Q: The target is acyl-coenzyme A thioesterase THEM4 from an unclassified member of candidate division Zixibacteria: MLEVARYSGCFVCGQKNDIGLKARFFFKDGKAVTEYTAEKRFEGYHGVFHGGITATLLDEVMIKALLAKDIYALTVELTVRFHKTVHVGQKLKLTGRVEKSKGRLYVTSGEVTSDDGELVATATGKYLEVKGDMKNKLLESLET

The starting design is a 63-residue minibinder: SNFFLSSEDMLEFLRELLTDLAEEMRENGYTDEQIAEALRMVTEAQERGDFAEIFDIMEYYVL

Here is the predicted structure of the unmutated complex.
């Protein structure tokens, strides 16, 4: 299982973002994966993990499936379905994978399961690959 | 770590997209008229700065 690269200041994966999630992402068996505990500091309603944090984790785990293959891209569309409430303190497992691609176009799927095995959220993503100078600017953001 | 895109960066990106789209459409048997129309649509979407619209146009012809 190979750890996927991080952007130093990223809200989700960045180790230098003091207010960020500091999640770590791995690639195995064609999927990007991460685990995340629903922290109280990201509470929405009383005792409920904010759905926006679940969504940003899904966006990240899906784009990490591209980054693990040295594909640098911009998020164009994120569609999330929330199936079950996530409570503060729950341990989540997230996976993301490329469903189809051609040229610079990538369509992904992601899912979130709780530690009791329940499917809590799903997503699809659309990503547009960048090359040349735009890619080089993303490379400058990578953690060293 | 800020991500800055200059006007030159965006123009280079547009040229790359138009080249890739035209090649893919030609391989799929689209006519020159159809290709020209799609390239115009992508160019106009880029002038509005709308990546979602660009993706939708390309998805229709490529995926």
């Amino acid at each position: 299982m190979l750890e996927v690269a991080r952007y130093s200041g990223c809200f989700v994966c960045g180790q230098k973002n003091d207010i960020g999630l500091k999640a770590r992402f791995f690639f195995k068996d064609g999927k990007a994966v991460t685990e995340y505990t629903a922290e109280k500091r990201f509470e929405g309603y009383h005792g409920v993990f904010h759905g926006g944090i679940t969504a940003t984790l899904l966006d990240e785990v899906m784009i990490k499936a591209l980054l693990a293959k040295d594909i640098y891209a911009l998020t164009v569309e994120l569609t999330v379905r929330f199936h079950k409430t996530v409570h503060v303190g729950q341990k989540l497992k997230l996976t993301g994978r490329v469903e189809k691609s051609k040229g610079r176009l990538y369509v992904t799927s992601g899912e979130v399961t709780s530690d009791d095995g329940e499917l809590v959220a799903t997503a699809t993503g659309k990503y547009l690959e960048v090359k040349g100078d735009m890619k080089n600017k993303l490379l400058e953001s990578l953690e060293t | 770590s800020n991500f800055f895109l200059s006007s030159e960066d965006m123009l280079e990106f547009l040229r790359e997209l138009l080249t890739d789209l035209a090649e893919e459409m030609r391989e799929n048997g689209y006519t020159d008229e159809q290709i020209a129309e799609a390239l115009r649509m992508v160019t106009e979407a880029q002038e509005r700065g709308d990546f979602a619209e660009i993706f939708d146009i390309m998805e229709y012809y490529v995926l």

Where do they meet?

A: The site spans target strands bearing Leu74, Val76, Leu105, Tyr127 and Leu128, the charged Lys102, Arg104 and Lys126, and a helix bearing Asp133, Met134, Lys137 and Leu138. The binder meets it with its N-terminal loop, first and third helices and C-terminal end. Every residue mentioned with a number up to 63 is the binder's, and higher numbers are the target's. All structures and binding outcomes here come from computation, not measurement.

Q: With the starting design as the template, meaning the best so far, what does L5W+L17E+F51Y do?

A: It is predicted to impair binding severely. In the first helix, Glu17 trades leucine's contact with the target's Leu128 for a salt bridge to Arg104. Trp5 moves from Met134 to Leu74 and Val130, while Tyr51, in the third helix, leaves Leu74. The new charge pair may be poor compensation for disturbed nonpolar packing.

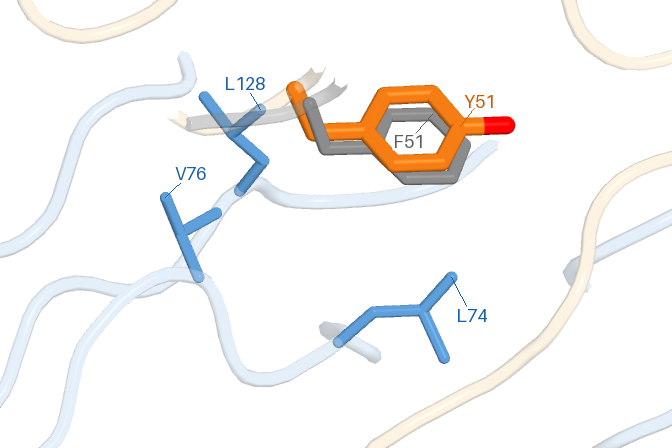
F51Y is shown with the old side chain gray, the new one orange, and target residues Leu74, Val76 and Leu128 blue. Each close-up shows one of several predicted models, with close polar atoms joined by dashes; some don't hold up in repeat predictions, and the text doesn't count them.

Q: What about F4D+E16W+M58F?

A: This design is predicted to be strongly deleterious. In the template, Glu16 pairs with the target's Arg104, Met58 rests on Leu105, and Phe4 grazes Lys137. The variant cannot be placed reliably, so losing those interactions is only a possible explanation.

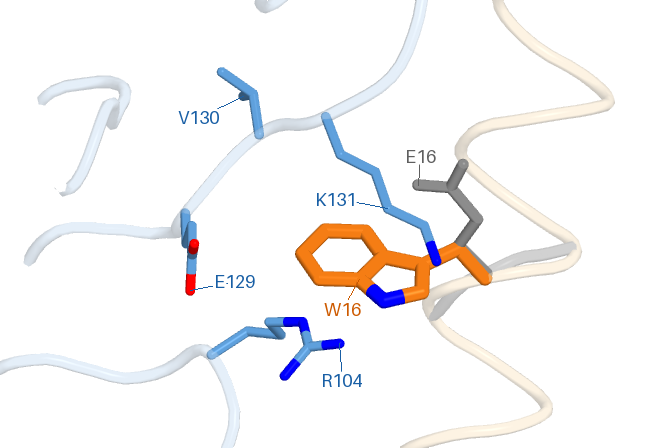
E16W is shown beside target residues Arg104, Glu129, Val130 and Lys131.

Q: And L5F+D9M+D32E?

A: It is predicted to improve binding and becomes the template. Leu5, in the N-terminal loop, contacts only the target's Met134, whereas Phe5 also reaches Leu74, Lys137 and Leu138. Met9 gives up aspartate's salt bridge to Lys137, but removes a negative charge near Asp133 and lies against Asp133, Met134 and Lys137. Glu32, in the second helix, makes no lasting contact. Fuller coverage of the target helix plausibly helps, though no substitution can be credited alone.

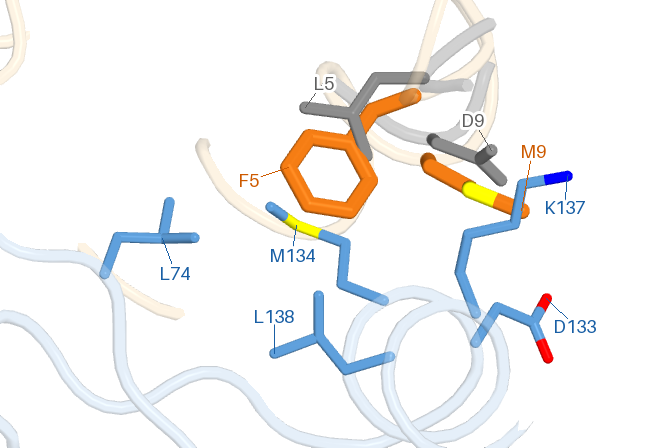
D9M and L5F appear with target residues Leu74, Asp133, Met134, Lys137 and Leu138.

Q: On that template, how does F13W+F55Y+V62E+L63H fare?

A: It is predicted to impair binding greatly. At the C-terminus, His63 loses leucine's hold on the target's Ser101, Lys102 and Leu105, and Glu62 only brushes Lys102. Tyr55 keeps most of phenylalanine's contacts but not Leu128. Trp13 reaches more of the target, so the loosened C-terminal end may be the larger problem.

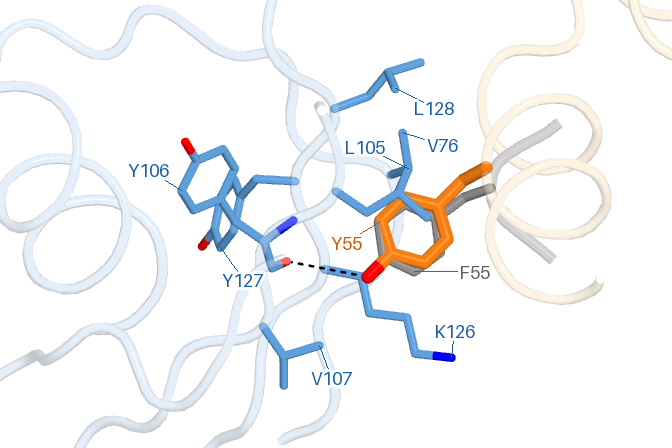
F55Y is drawn with target residues including Val76, Leu105, Tyr127 and Leu128.

Q: What happens with F5L+F51W+I54L+M58I?

A: The combination is predicted to be highly deleterious. Leu5 retreats to the target's Met134 alone, and neighbouring Phe4 loses Leu138. Trp51 keeps Leu128 but leaves Leu74, while contacts at positions 54 and 58 change little. All these side chains remain hydrophobic, which suggests that shape matters too.

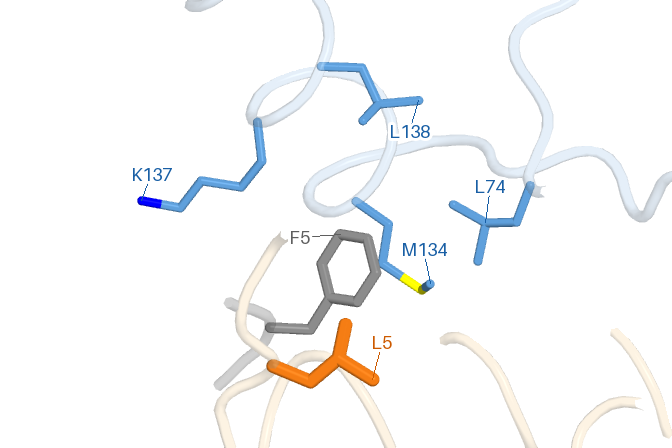
F5L is shown against target residues Leu74, Met134, Lys137 and Leu138.

Q: How about F51D+E59D+L63Y?

A: It is predicted to impair binding. Asp51 touches the target's Val76 instead of Leu74 and Leu128, bringing a charge to a nonpolar patch. The shorter Asp59 loses the salt bridge to Lys126, although Asp56 picks one up. Tyr63 retains leucine's contacts and adds a hydrogen bond to the Lys102 backbone, apparently without offsetting the losses.

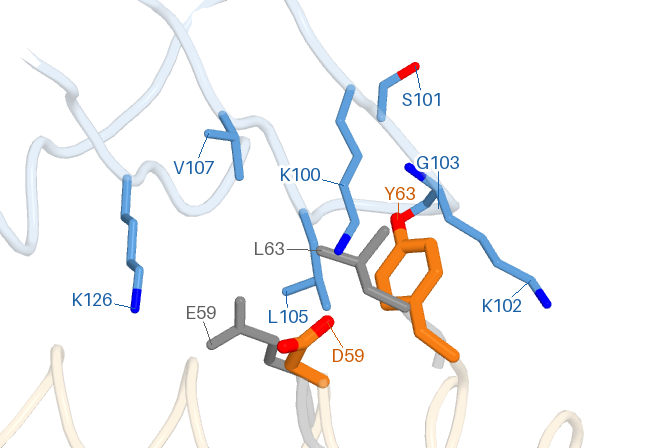
L63Y and E59D appear with target residues including Ser101, Lys102, Leu105 and Lys126.

Q: What does F5A+D20E+F55Y give?

A: This one is predicted to be deleterious. Ala5 makes none of phenylalanine's contacts with the target's Leu74 and helix, a likely cost of so small a side chain. Glu20 preserves the salt bridge to Arg104, and Tyr55 again keeps the strand contacts apart from Leu128.

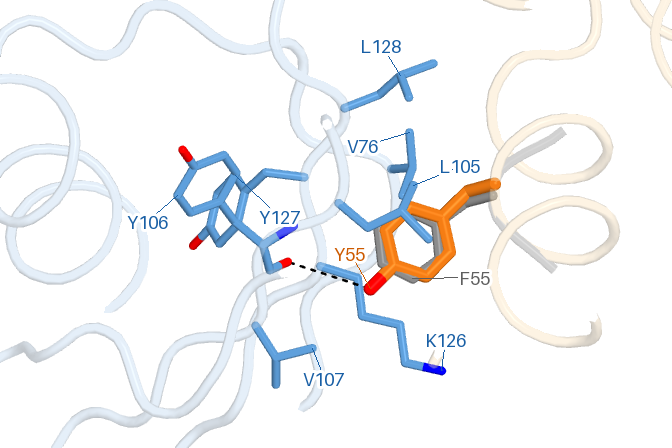
F55Y is shown among target residues Val76, Leu105, Lys126, Tyr127 and Leu128.

Q: And F4Y+F5I+D20M?

A: It is predicted to impair binding. Tyr4 and Ile5 merely skim the target helix that both phenylalanines lie against. Met20 touches Gly103 but cannot replace aspartate's salt bridge to Arg104. Either loss could contribute.

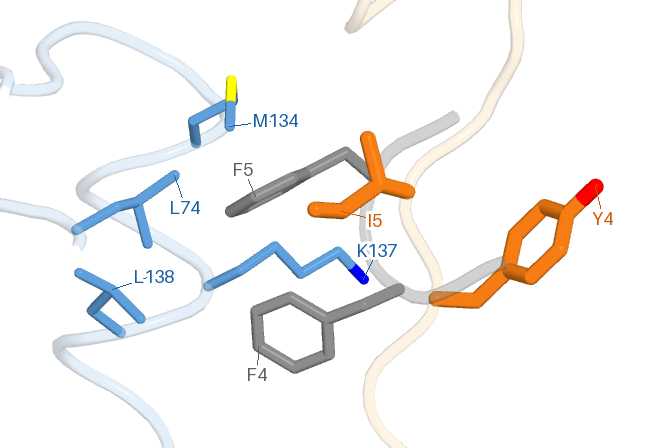
F5I and F4Y are drawn beside target residues Leu74, Met134, Lys137 and Leu138.

Q: What is the outcome for F4T+L17F+D56K+M58Q?

A: It is predicted to be severely deleterious, and no dependable bound arrangement emerges. Lys56 removes a negative charge near the target's Glu77, and Phe17 enlarges a residue that hardly meets Arg104. Polar replacements for Phe4, on Lys137 and Leu138, and Met58, on Leu105, may cost packing, but there are no new contacts to confirm this.

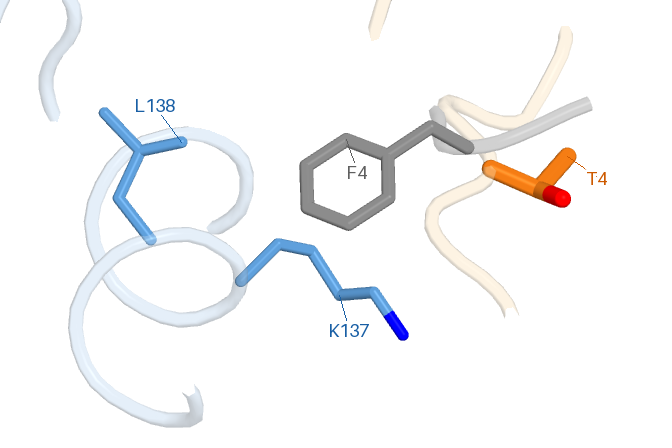
F4T appears next to target residues Lys137 and Leu138.

Q: How does F4E+F5V+F55I+L63Q compare?

A: It is predicted to impair binding sharply. Both ends of the binder loosen: Glu4 and Val5 scarcely reach the target helix, and Gln63 only grazes Ser101 and Lys102. Ile55 holds Val76, Leu105 and Leu128 but loses Lys126 and Tyr127. The binder also shifts, and Glu24 loses its salt bridge to Lys102. Large nonpolar residues may be what keeps it seated.

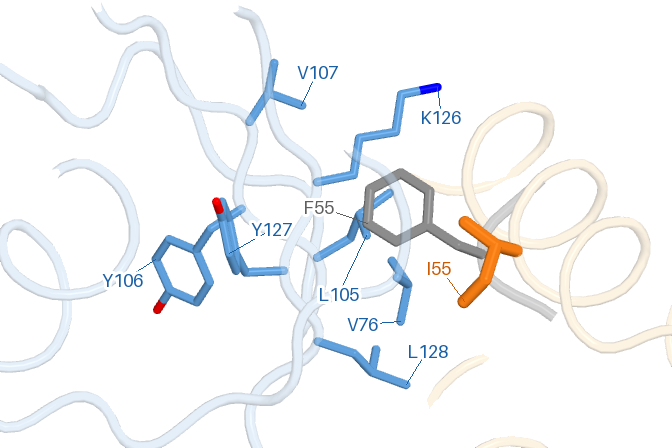
F55I is shown with target residues Val76, Leu105, Lys126, Tyr127 and Leu128.

Q: What about F5G+L17W+F55D?

A: This design is predicted to be strongly deleterious. Its placement is too uncertain to read contacts from. Gly5 removes the ring facing the target helix, Asp55 puts a charge where a ring covers Val76 and Leu105, and Trp17 adds bulk near Arg104. Any of these might be responsible.

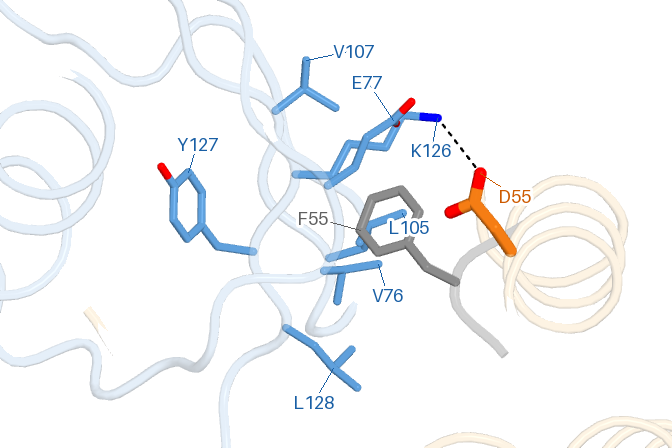
F55D is drawn with target residues including Val76, Glu77, Leu105 and Lys126.

Q: And F5L+F55E+L63F?

A: It is predicted to impair binding greatly. Leu5 again holds only the target's Met134, and Phe4 comes away from Lys137 and Leu138. Glu55 retains Val76 and Lys126 but loses Leu105, Tyr127 and Leu128. Phe63 adds Lys100 to leucine's contacts, so any benefit there seems outweighed.

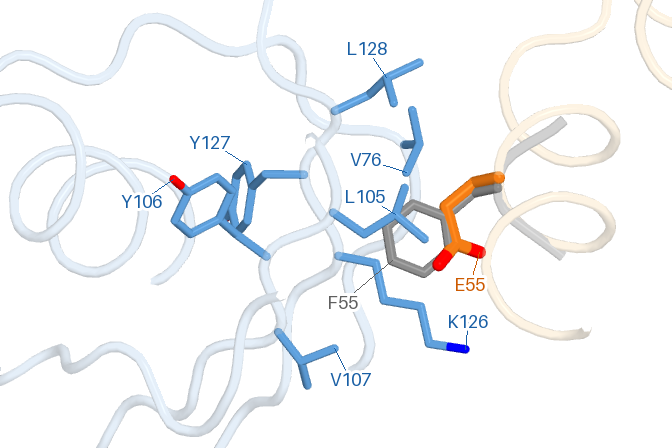
F55E appears among target residues Val76, Leu105, Lys126, Tyr127 and Leu128.

Q: What comes of F5V+M9I+M58H+E59K?

A: It is predicted to be highly deleterious, with no trustworthy model of the complex. Judging from the template, the branched Val5 and Ile9 may cover the target helix poorly, His58 brings polarity to Leu105, and Lys59 replaces the acidic partner of Lys126 with a like charge.

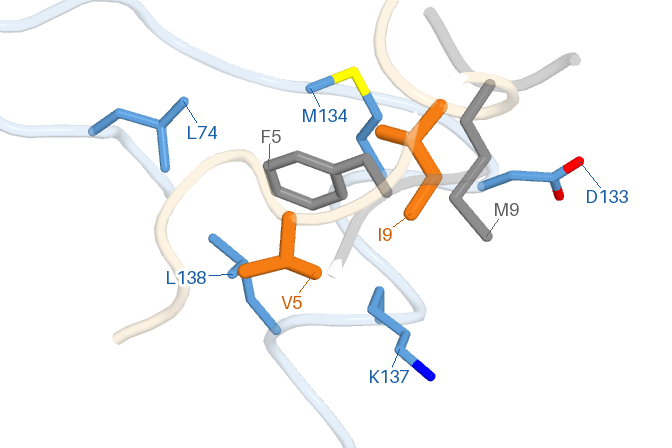
F5V and M9I, laid onto the template's pose, are shown with target residues Leu74, Asp133, Met134, Lys137 and Leu138.

Q: How does L17V+N28E+F55Y+L63F fare?

A: It is predicted to be beneficial, and all four substitutions carry forward into the template. Phe63 keeps the target's Ser101, Lys102 and Leu105 and adds Lys100 and Val107. Where Asn28 has no stable contact, Glu28 forms a salt bridge with Lys102, as Glu24 loses its own. Val17, like leucine, hardly meets Arg104. Tyr55 gives up Leu128, but Ile54 now covers it, and Phe51 gains Met134. The wider C-terminal packing and new charge pair are plausible contributors, though Phe63 and Tyr55 also occur in poorer designs and neither is tested alone.

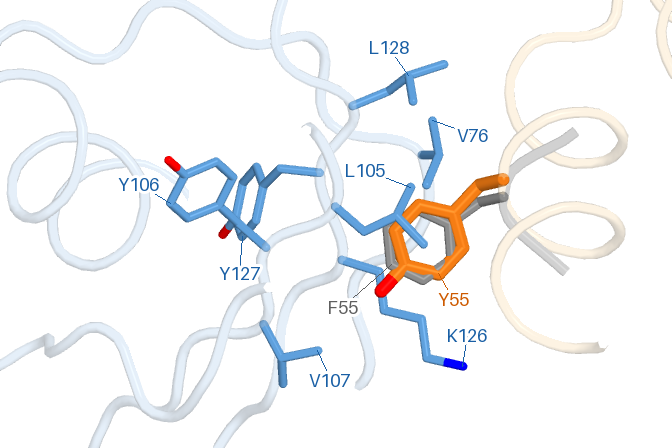
F55Y is shown beside target residues Val76, Leu105, Lys126, Tyr127 and Leu128.

Q: From this template, what does F13E+E24D+Y55W do?

A: It is predicted to impair binding. In the first helix, Glu13 leaves the target's Leu128 but gains a salt bridge to Arg104 and hydrogen bonds to the backbone from Lys131 to Met134. Trp55 exchanges Tyr127 for Val107, and Asp24 stays marginal. Phe4 and Phe5 both lose helix contacts. The new polar bonds may not repay the lost packing and the cost of stripping water from a carboxylate.

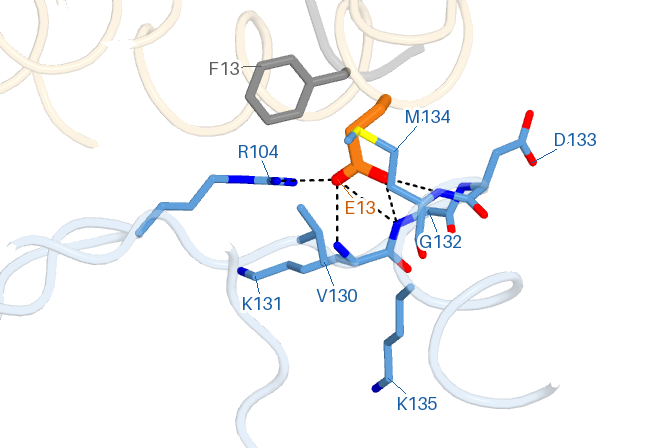
F13E is drawn with target residues Arg104 and Val130 through Lys135.

Q: What about M9Q+E59T+V62A?

A: The design is predicted to be strongly deleterious. Gln9 hydrogen-bonds to the backbone of the target's Asp133 but loses methionine's contacts with Met134 and Lys137. Thr59 drops the salt bridge to Lys126. Ala62 keeps valine's backbone hydrogen bond to Lys102, making positions 9 and 59 the likelier causes.

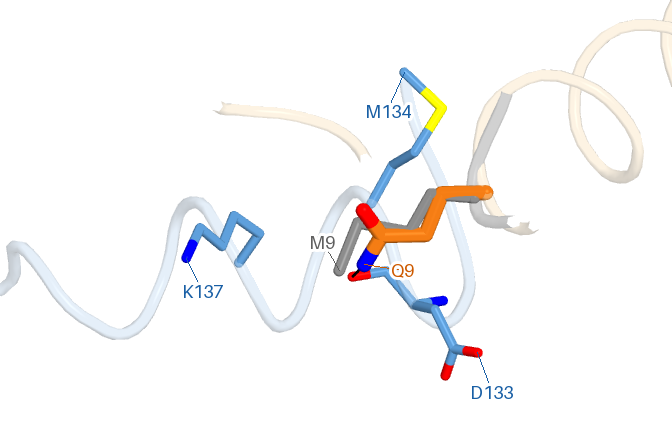
M9Q appears with target residues Asp133, Met134 and Lys137.

Q: And F13V+E16D+E24W?

A: It is predicted to impair binding severely. Val13 keeps the target's Met134 but not Leu128, and Asp16 touches Arg104 without glutamate's salt bridge. Both may simply be too short. Trp24 gains contact with Lys102, while Phe4 and Phe5 lose some of their grip on the target helix.

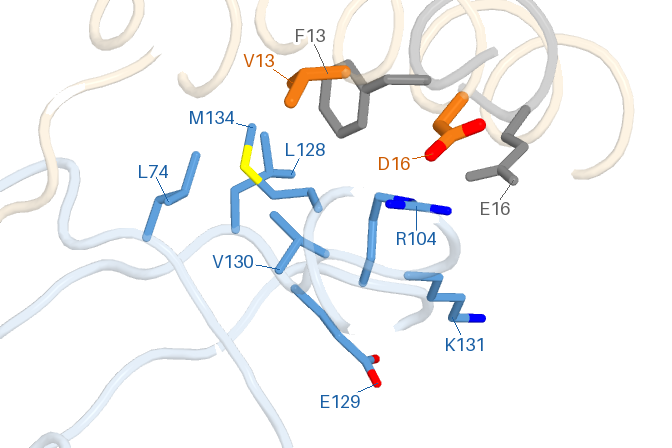
F13V and E16D are shown with target residues including Arg104, Leu128 and Met134.

Q: What happens with F5I+F13Y+F51W+E59K?

A: It is predicted to be highly deleterious. Ile5 retains only the target's Met134, Phe4 loses its helix contacts, and Tyr13 swaps Leu128 for Val130. Trp51 keeps phenylalanine's partners. Lys59 sits near Lys126, probably turning an attraction into a repulsion.

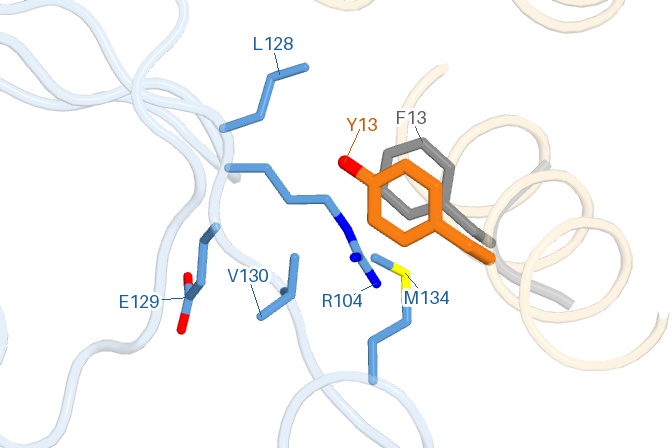
F13Y is drawn beside target residues Arg104, Leu128, Val130 and Met134.

Q: How about F4M+E28D+I54R+Y55A?

A: It is predicted to impair binding greatly. Met4 and Asp28 preserve their predecessors' contacts. However, Ala55 keeps only the target's Val76, Arg54 largely withdraws from Leu128, and Phe51 loses Leu74. Thinner packing along the third helix is the likely cost, despite a new salt bridge from Asp56 to Lys126.

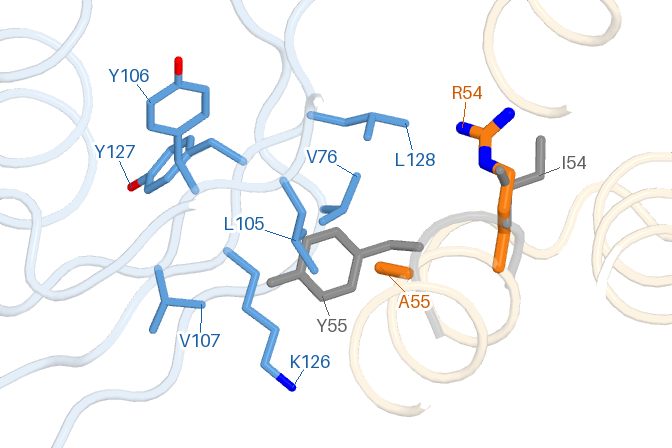
Y55A and I54R appear with target residues including Val76, Leu105, Lys126 and Leu128.

Q: Which design is best overall?

A: The one carrying L5F+D9M+L17V+N28E+D32E+F55Y+L63F, which is predicted to improve binding greatly over the start and has a confidently modelled interface: SNFFFSSEMMLEFLREVLTDLAEEMREEGYTEEQIAEALRMVTEAQERGDFAEIYDIMEYYVF

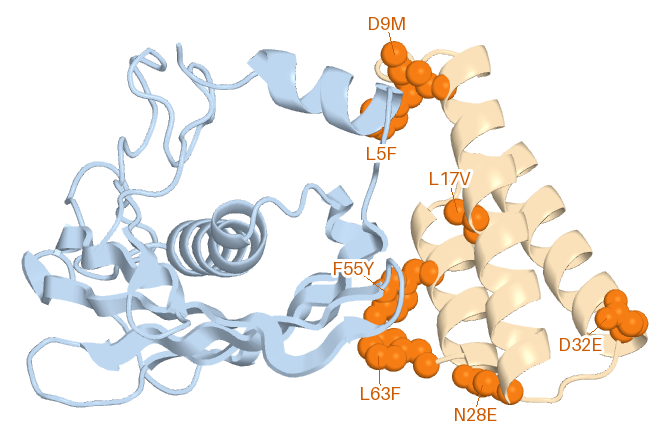
The whole final complex shows the target in pale blue, the binder in pale orange, and side chains that differ from the start as orange spheres.

Q: What does this target want from a binder?

A: The predictions favor broad nonpolar coverage bordered by acidic residues, although grouped substitutions make each preference an inference. Against the target helix, they favor Phe4, Phe5 and a long, uncharged Met9. Around the target's Leu74, Val76, Leu105 and Leu128, they favor Phe13, Phe51, Ile54, Met58 and phenylalanine or tyrosine at 55. At the C-terminus, a large nonpolar residue such as Phe63 suits the stretch from Lys100 to Val107.

The favored charge pairs join the binder's Glu16 and Asp20 to Arg104, Glu28 to Lys102, and Glu59 to Lys126. Designs are predicted to fare worse when they shrink the rings at 5, 13 or 55, put charges on the nonpolar face, shorten the acids at 16 or 59, or place lysine opposite Lys126. Tryptophan at 13, 51 or 55 appears only in poorer designs, and the predictions favor keeping the packing intact over trading it for extra hydrogen bonds.